Student: The target is a putative 3-methyladenine DNA glycosylase from Geomicrobium, possibly just one domain of it.

Target sequence: MLPRTFYERPTLDVAPELIGKVLTIIHDDGTHLKGRIVEVEAYIGPNDQASHTYGGKQTVRNQSMFKQGGTAYVYIIYGLHHCMNVVTRGAGKPEGVLIRAVEPLEGIESMSKQRYGKPIEDLTRRERLNLTNGPGKFGQAFGISRDEMDGHDFCSSTLFLEDGERGTVLRSKRIGIPNSGEAKEYLWRFYEANNPYVSKHPNETE

Starting minibinder: GKLEVLEEILKALKEAYKEAEKAKEKAYEAAYEGLGEEFNDLYYVLDFAIDPIGSAIDFVEMLIKKVKNQ

This is the structural model for those sequences.
């Protein structure tokens, strides 16, 4: 299990190091889920126009971003899909890393049921890759909800990261960050080279 | 015959997938140009909506394979 000191470092150091780490979530019903992180995005808080905490603003939505490093920040987009972030730095420094995609390792039957309502043996190759190859898809597959997990501790027995296999880490511009000024040009998306679970986007030329 | 109908359905599904991808690209571009945060939300909604069309394509391709192997 990664210690709190791992998370309480500069966000741009933490983000690329998250690639290859293994996420474990244990739900109250005993369901064990594991995924290896293959794509993330860094959000640098007050000086980052793409961040929910731009300008130092503290809202009802973003309260978890102001807690200690290693806190989960979970938000809902358009009332349907949950996105999970790992808070970095320390309390009062609202920076974090969005987990965009994972390679599923354990609990894939549960992921299959959550995403497609059918057993894993009935999934096509496309459907297996689509289990967890985007932030909302990962959230749905892992049963992540704001009510259950926002504000939870990544240094706990039911939510934690561990070391795992490391591939080559690449970087690019972040995805879908409207009205972010110069921040949309920063290379603060990190992903594992040649991994089929990394999300695909229209403007990626390579 | 059975194969001809399946191939017509596959063609229609692939066209639907292609048009949905274009709509997703348009939402992405609108978000990038700063037309509103709702276009970023729309991009993600469309990304989810394309998924079942892809599943249908896979299913029809599997059926075509089975017919050709009979």
């Amino acid at each position: 299990m990664l210690p709190r000191t791992f998370y309480e470092r500069p966000t741009l150091d933490v983000a690329p190091e998250l690639i290859g780490k293994v996420l474990t979530i244990i739900h109250d019903d005993g369901t064990h889920l594991k995924g290896r992180i293959v794509e993330v995005e860094a959000y640098i808080g007050p000086n980052d126009q793409a961040s929910h905490t731009y300008g130092g603003k503290q809202t009802v939505r973003n309260q978890s971003m102001f807690k200690q490093g290693g806190t989960a920040y979970v938000y809902i987009i358009y009332g349907l899909h949950h996105c999970m972030n790992v808070v970095t730095r320390g309390a009062g420094k609202p920076e974090g890393v969005l987990i965009r995609a994972v390679e599923p390792l354990e609990g894939i039957e549960s992921m299959s049921k959550q995403r497609y309502g059918k057993p894993i043996e009935d999934l096509t190759r496309r459907e297996r890759l689509n289990l967890t190859n985007g932030p909302g898809k990962f959230g749905q597959a892992f049963g992540i909800s704001r009510d259950e997990m926002d504000g939870h501790d990544f240094c706990s027995s039911t939510l934690f990261l561990e070391d795992g296999e490391r591939g080559t880490v690449l970087r690019s511009k972040r995805i879908g960050i409207p009205n972010s000024g110069e921040a949309k040009e920063y290379l603060w998306r990190f992903y594992e080279a040649n991994n089929p679970y990394v999300s695909k986007h229209p403007n990626e030329t390579e | 015959g059975k194969l001809e109908v399946l191939e017509e359905i596959l063609k229609a599904l692939k066209e639907a997938y292609k048009e949905a991808e274009k709509a997703k690209e348009k939402a992405y571009e609108a978000a990038y140009e700063g037309l509103g945060e709702e276009f970023n939300d729309l991009y993600y909604v469309l990304d989810f909506a394309i998924d079942p069309i892809g599943s249908a394509i896979d299913f029809v391709e599997m059926l075509i394979k089975k017919v050709k192997n009979q």

How does the binder sit?

Tutor: Every structure and binding outcome here is computed, not measured. The binder's second helix runs along the target: Y44 lies against target I77, Y78 and P135, and F48 against target H81, G136 and K137. Binder D47, D51 and D58 form salt bridges with target K137, R115 and R126, respectively. The first helix adds contacts through E25, Y28 and Y32.

Student: In the first trial, is the binder with F48K and D58E worse than the start?

Tutor: Yes, it is predicted to be worse, with no reliable placement. Lysine replaces a ring with positive charge beside target K137, while glutamate lengthens the side chain paired with target R126. Either could hurt, and the start remains the current lead.

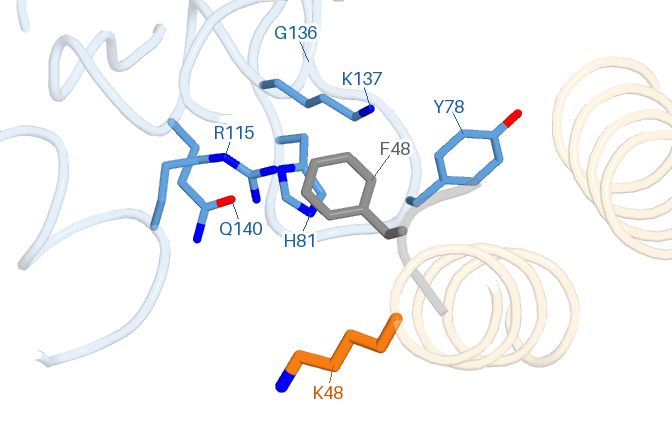
F48K near target H81, G136 and K137, with the old side chain gray, the new one orange and target residues blue. Here and below, any dashes link polar atoms that lie close in one sampled model; a bond that most other predictions lack is treated as absent in the text.

Student: How would N40R, D41N and Y44V change the interaction?

Tutor: They are predicted to strengthen it, and all carry forward. The pose shifts. Binder R40 leaves target G176 and P178 to hydrogen-bond with target Y43 and the A50 backbone, while binder N41 moves from target Y78 to I77. The smaller V44 loses a hydrogen bond to target R100 but nestles against target I77, H81 and C83. No single change can take the credit.

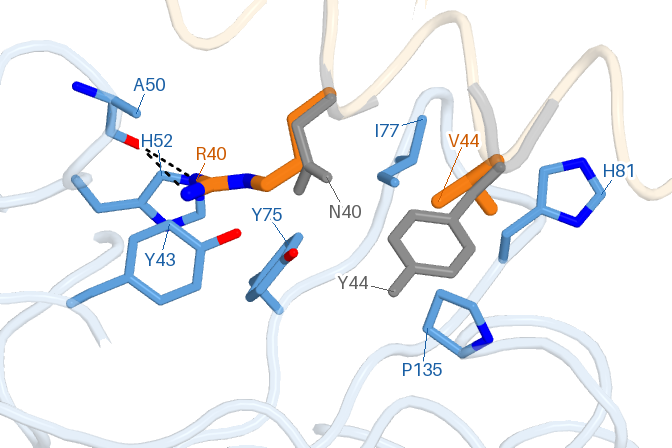
N40R and Y44V near target Y43, A50, I77 and H81, with the old binder laid onto the new pose.

Student: Does binding rise after Y17D and A31V?

Tutor: No, predicted binding falls sharply, and no dependable pose emerges. In the first helix, Y17 only grazes target R126, and A31 target R174. Such faint contacts don't explain the loss.

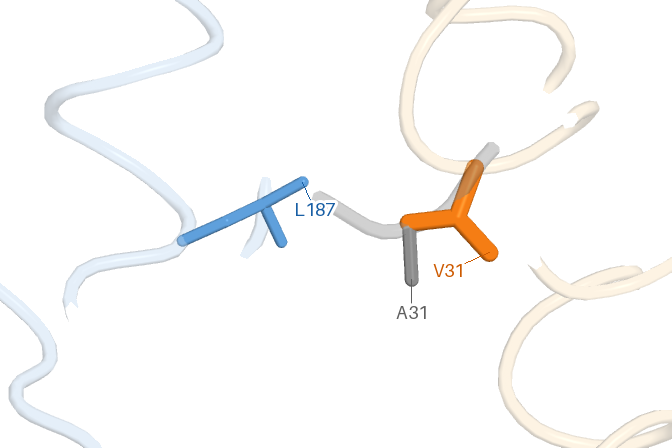
A31V beside target L187.

Student: Is the Y32A, S55H variant worse than the current lead?

Tutor: Yes, far worse in the prediction, with its placement uncertain. Alanine removes a ring that rests against target K173 and R174 and hydrogen-bonds to their backbone. Histidine may be too bulky to reproduce S55's hydrogen bond with target E127.

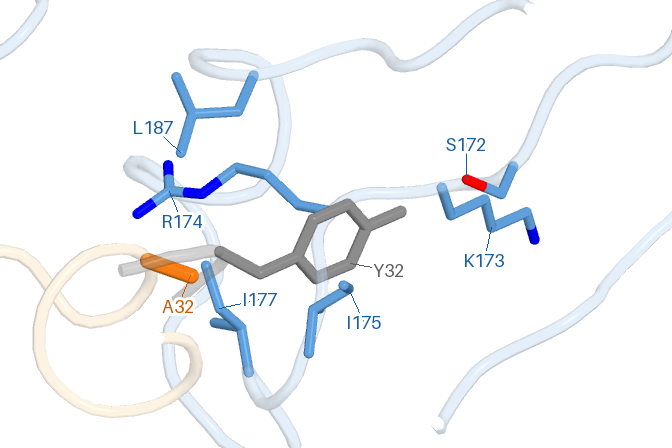
Y32A near target K173, R174 and I175.

Student: What would Y43M and S55K do?

Tutor: They are expected to weaken binding, leaving no convincing pose. Binder Y43 loses the ring lying against target H201. Lysine might seem to suit target E127, but it is much longer than serine, and target R126 is close by.

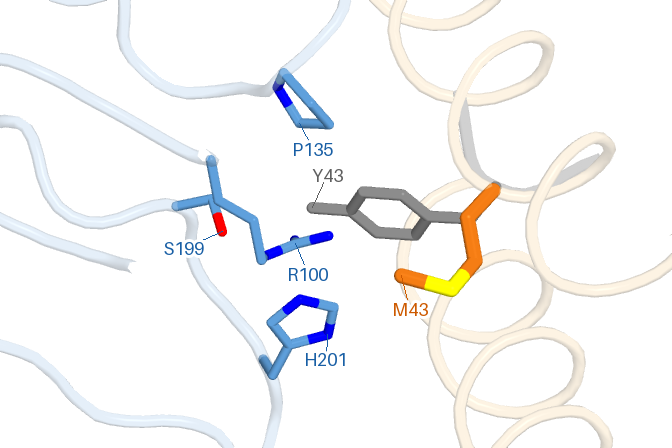
Y43M near target R100 and H201.

Student: Does binding rise with F48G and S55Q?

Tutor: No, computed binding drops steeply, and the binder finds no trustworthy position. Glycine strips away the side chain covering target H81, G136, K137 and Q140, and tends to loosen helices. Glutamine may also overreach target E127.

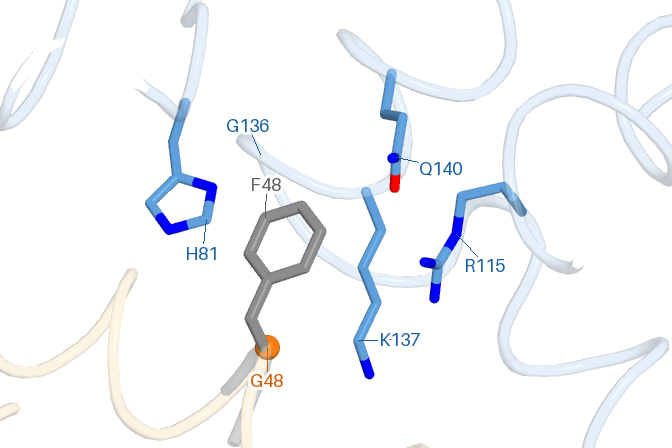
F48G near target H81, K137 and Q140, with the variant laid onto the earlier pose.

Student: Are Y32Q and V45F worse than the current lead?

Tutor: No, the pair is predicted to be better, and both stay. Binder Q32 gives up the ring contacts but keeps its backbone hydrogen bond to target R174 and adds one to target E41. Where V45 meets only target Y78, F45 also reaches I77, L80 and H81, plausibly covering this largely hydrophobic patch more fully.

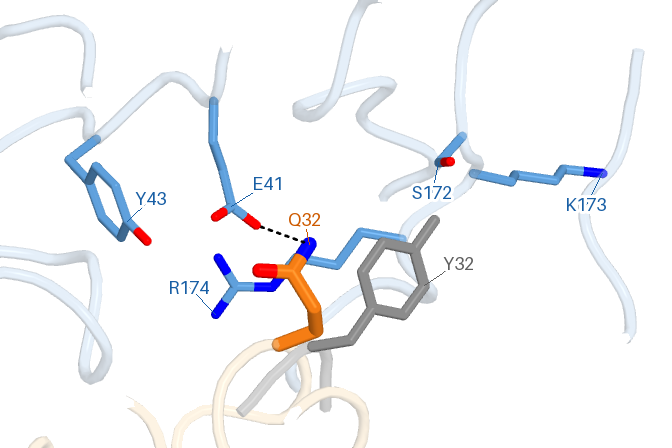
Y32Q near target E41, K173 and R174.

Student: How would N41H and Y43F affect the interaction?

Tutor: They would weaken it greatly, by prediction, with the pose unresolved. Histidine adds bulk where binder N41 meets target I77 and Y78. Phenylalanine lacks the hydroxyl with which binder Y43 now hydrogen-bonds to target R100.

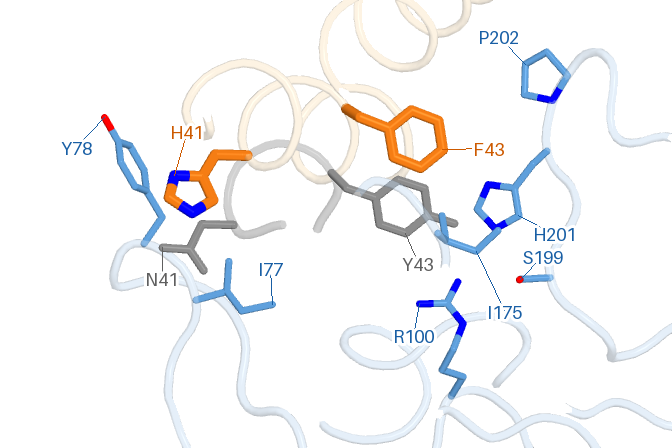
N41H and Y43F near target I77, Y78 and R100.

Student: Does binding rise after E33D and Y43E?

Tutor: Yes, predicted binding rises, making this the current lead. Binder E43 turns the hydrogen bond with target R100 into a salt bridge, a likely contributor. Position 33 only brushes the target around I177, before and after. Elsewhere, binder Y28 gains a hydrogen bond to target E204, while R40 loses its bond to the target A50 backbone.

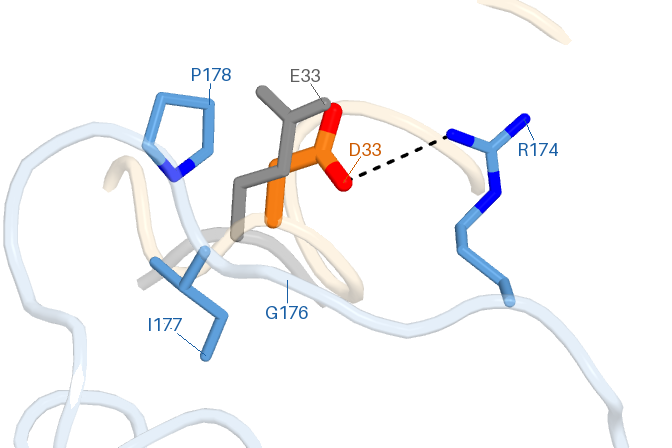
E33D near target R174, G176 and I177.

Student: Is the variant with F45W and D58H worse?

Tutor: Yes, it is modelled as much worse, without a credible pose. Tryptophan may overfill F45's place by target I77 and L80. Histidine removes the negative charge through which D58 pairs with target R126, and may disturb its hydrogen bond to target T124.

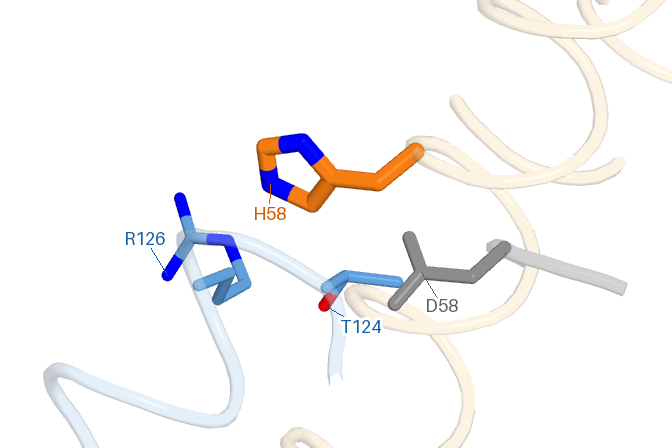
D58H beside target T124 and R126.

Student: How would Y28F and L35I change things?

Tutor: Predicted binding likely wouldn't change, so the current lead stands. Binder F28 loses the hydrogen bond to target E204 but still lies against target R100, R189 and H201, suggesting the hydroxyl is dispensable. Loop position 35 makes no lasting target contact either way.

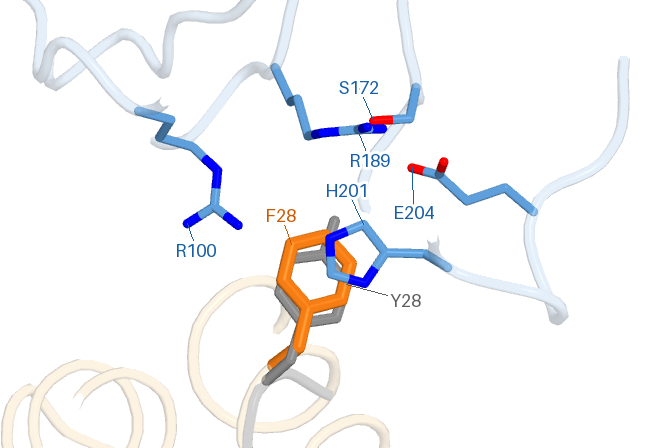
Y28F near target R100, R189, H201 and E204.

Student: Does binding rise with Y28L and I57L?

Tutor: No, it is expected to fall. Binder L28 merely skims target R100, losing the tyrosine's other contacts, and binder E29 loses its hydrogen bond to target N203. Position 57 grazes target R126 with either residue. Together with the previous trial, this suggests position 28 benefits from a broad ring.

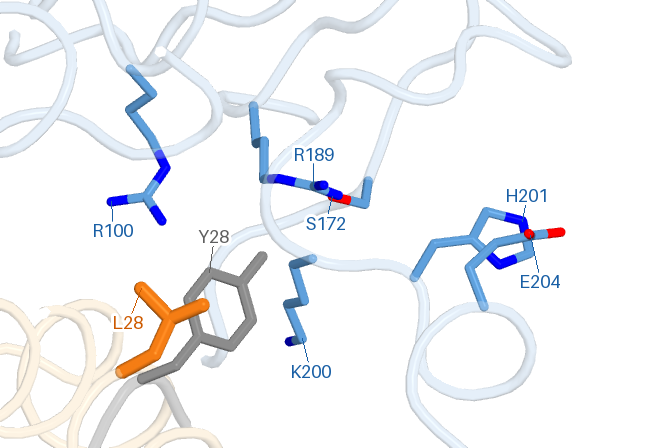
Y28L near target R100, R189 and H201.

Student: Is the combination of Q32K, R40K and F48N worse?

Tutor: Yes, far worse as computed, with no settled placement. Binder K32 brings positive charge near target R174. K40 may not reproduce arginine's salt bridge to target E41 and hydrogen bond to target Y43. N48 offers a small polar group where a ring covers target H81 and G136. Their effects can't be separated.

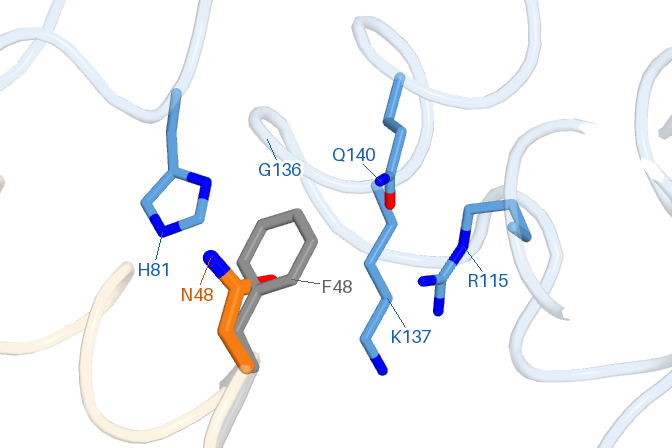
F48N near target H81, G136 and K137, with the variant laid onto the earlier pose.

Student: What would L35K and F48M do to the interaction?

Tutor: They are predicted to strengthen it greatly, and both join the current lead. Binder M48 meets the same target residues as phenylalanine, while V44 trades target H81 for P135. K35 stays clear of the target. Flexible methionine may fit more comfortably, and lysine may suit an exposed loop, but the contacts don't explain so large a gain.

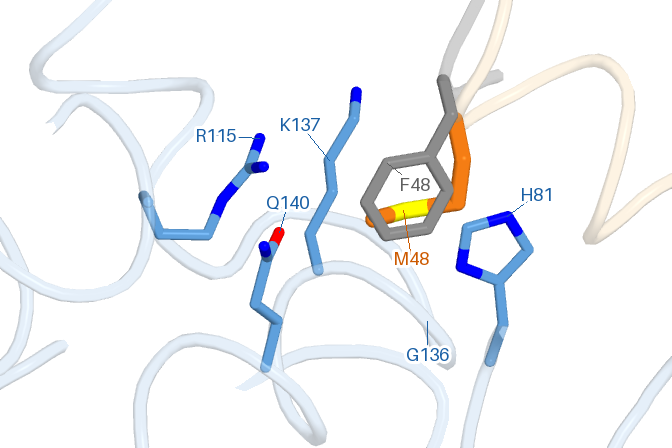
F48M near target H81, G136, K137 and Q140.

Student: Does binding rise on reverting with E43Y and M48F?

Tutor: No, the prediction shows a large fall. Binder Y43 makes only glancing contact with target R100, so the salt bridge goes. F48 keeps methionine's partners, but binder Y17 and E25 lose hydrogen bonds to target R126 and H201, respectively. This supports the glutamate and methionine together, without isolating either.

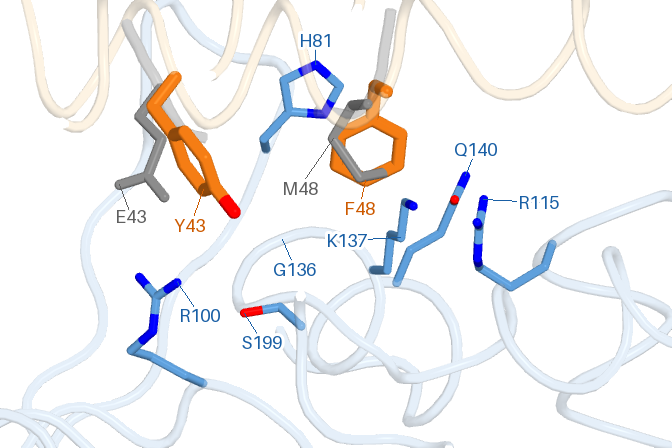
M48F and E43Y near target H81, R100 and K137.

Student: Is the E29F, M48R variant worse than the current lead?

Tutor: Yes, it is predicted to be far worse, and its position is unreliable. Phenylalanine cannot make E29's hydrogen bond to target N203. Arginine, like lysine earlier, puts positive charge beside target K137, probably a poor substitute for nonpolar contact.

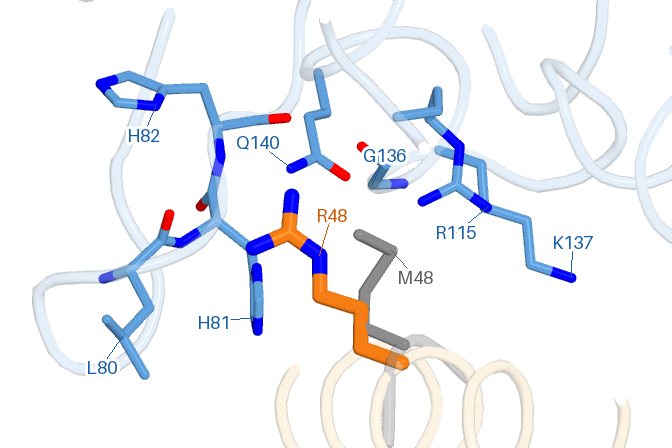
M48R near target H81, R115 and K137, with the variant laid onto the earlier pose.

Student: How would Y17F and D58R alter binding?

Tutor: They are expected to weaken it severely, with no firm pose. Both affect target R126: F17 lacks the hydroxyl that bonds to it, and R58 replaces an attractive charge with a repulsive one. Any relief from removing aspartate near target E127 seems insufficient.

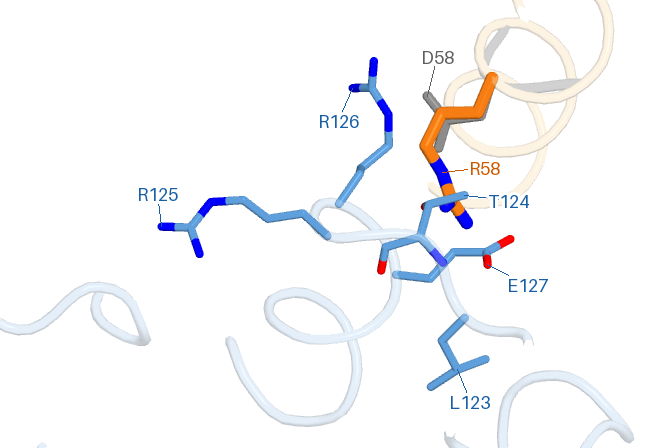
D58R near target T124, R126 and E127, with the variant laid onto the earlier pose.

Student: Does binding rise after A31E and N41M?

Tutor: No, modelled binding falls. Binder A31 has no lasting target contact, whereas E31 brings negative charge near target E41, and binder R40 loses its salt bridge to that residue. Repulsion is a plausible cause, though binder M41, which touches target I77 just as asparagine does, may contribute.

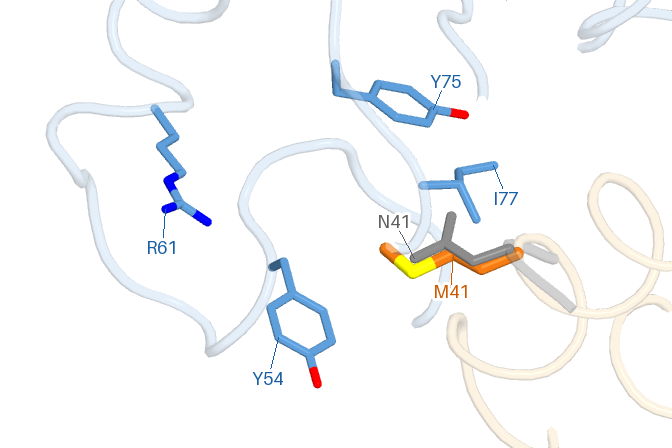
N41M near target R61, Y75 and I77.

Student: Which design comes out best, and what does this target want?

Tutor: The one completed by L35K and F48M, predicted to bind far better than the start.

Final sequence: GKLEVLEEILKALKEAYKEAEKAKEKAYEAAQDGKGEEFRNLEVFLDMAIDPIGSAIDFVEMLIKKVKNQ

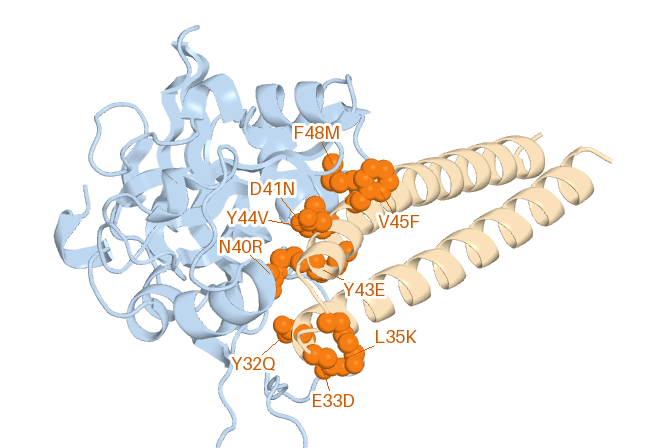
The final complex, with the target pale blue, the binder pale orange and side chains that differ from the start as orange spheres.

Tutor: The predictions favor a nonpolar core on the binder's second helix: compact V44 and aromatic F45 around target I77, and flexible M48 against target H81 and G136. Around it, they favor complementary charges, with binder E43, D47, D51 and D58 facing target R100, K137, R115 and R126, respectively, and binder R40 facing target E41. Small, polar S55 suits target E127. On the first helix, they favor a ring at 28 against target R189 and H201, with hydrogen-bonding side chains at 17, 25 and 29.

They disfavor glycine, asparagine or positive charge at binder position 48, larger residues at 55, tryptophan at 45, an acid at 31 and replacing the aspartate at 58. Since every trial combines changes, each of these preferences remains an inference.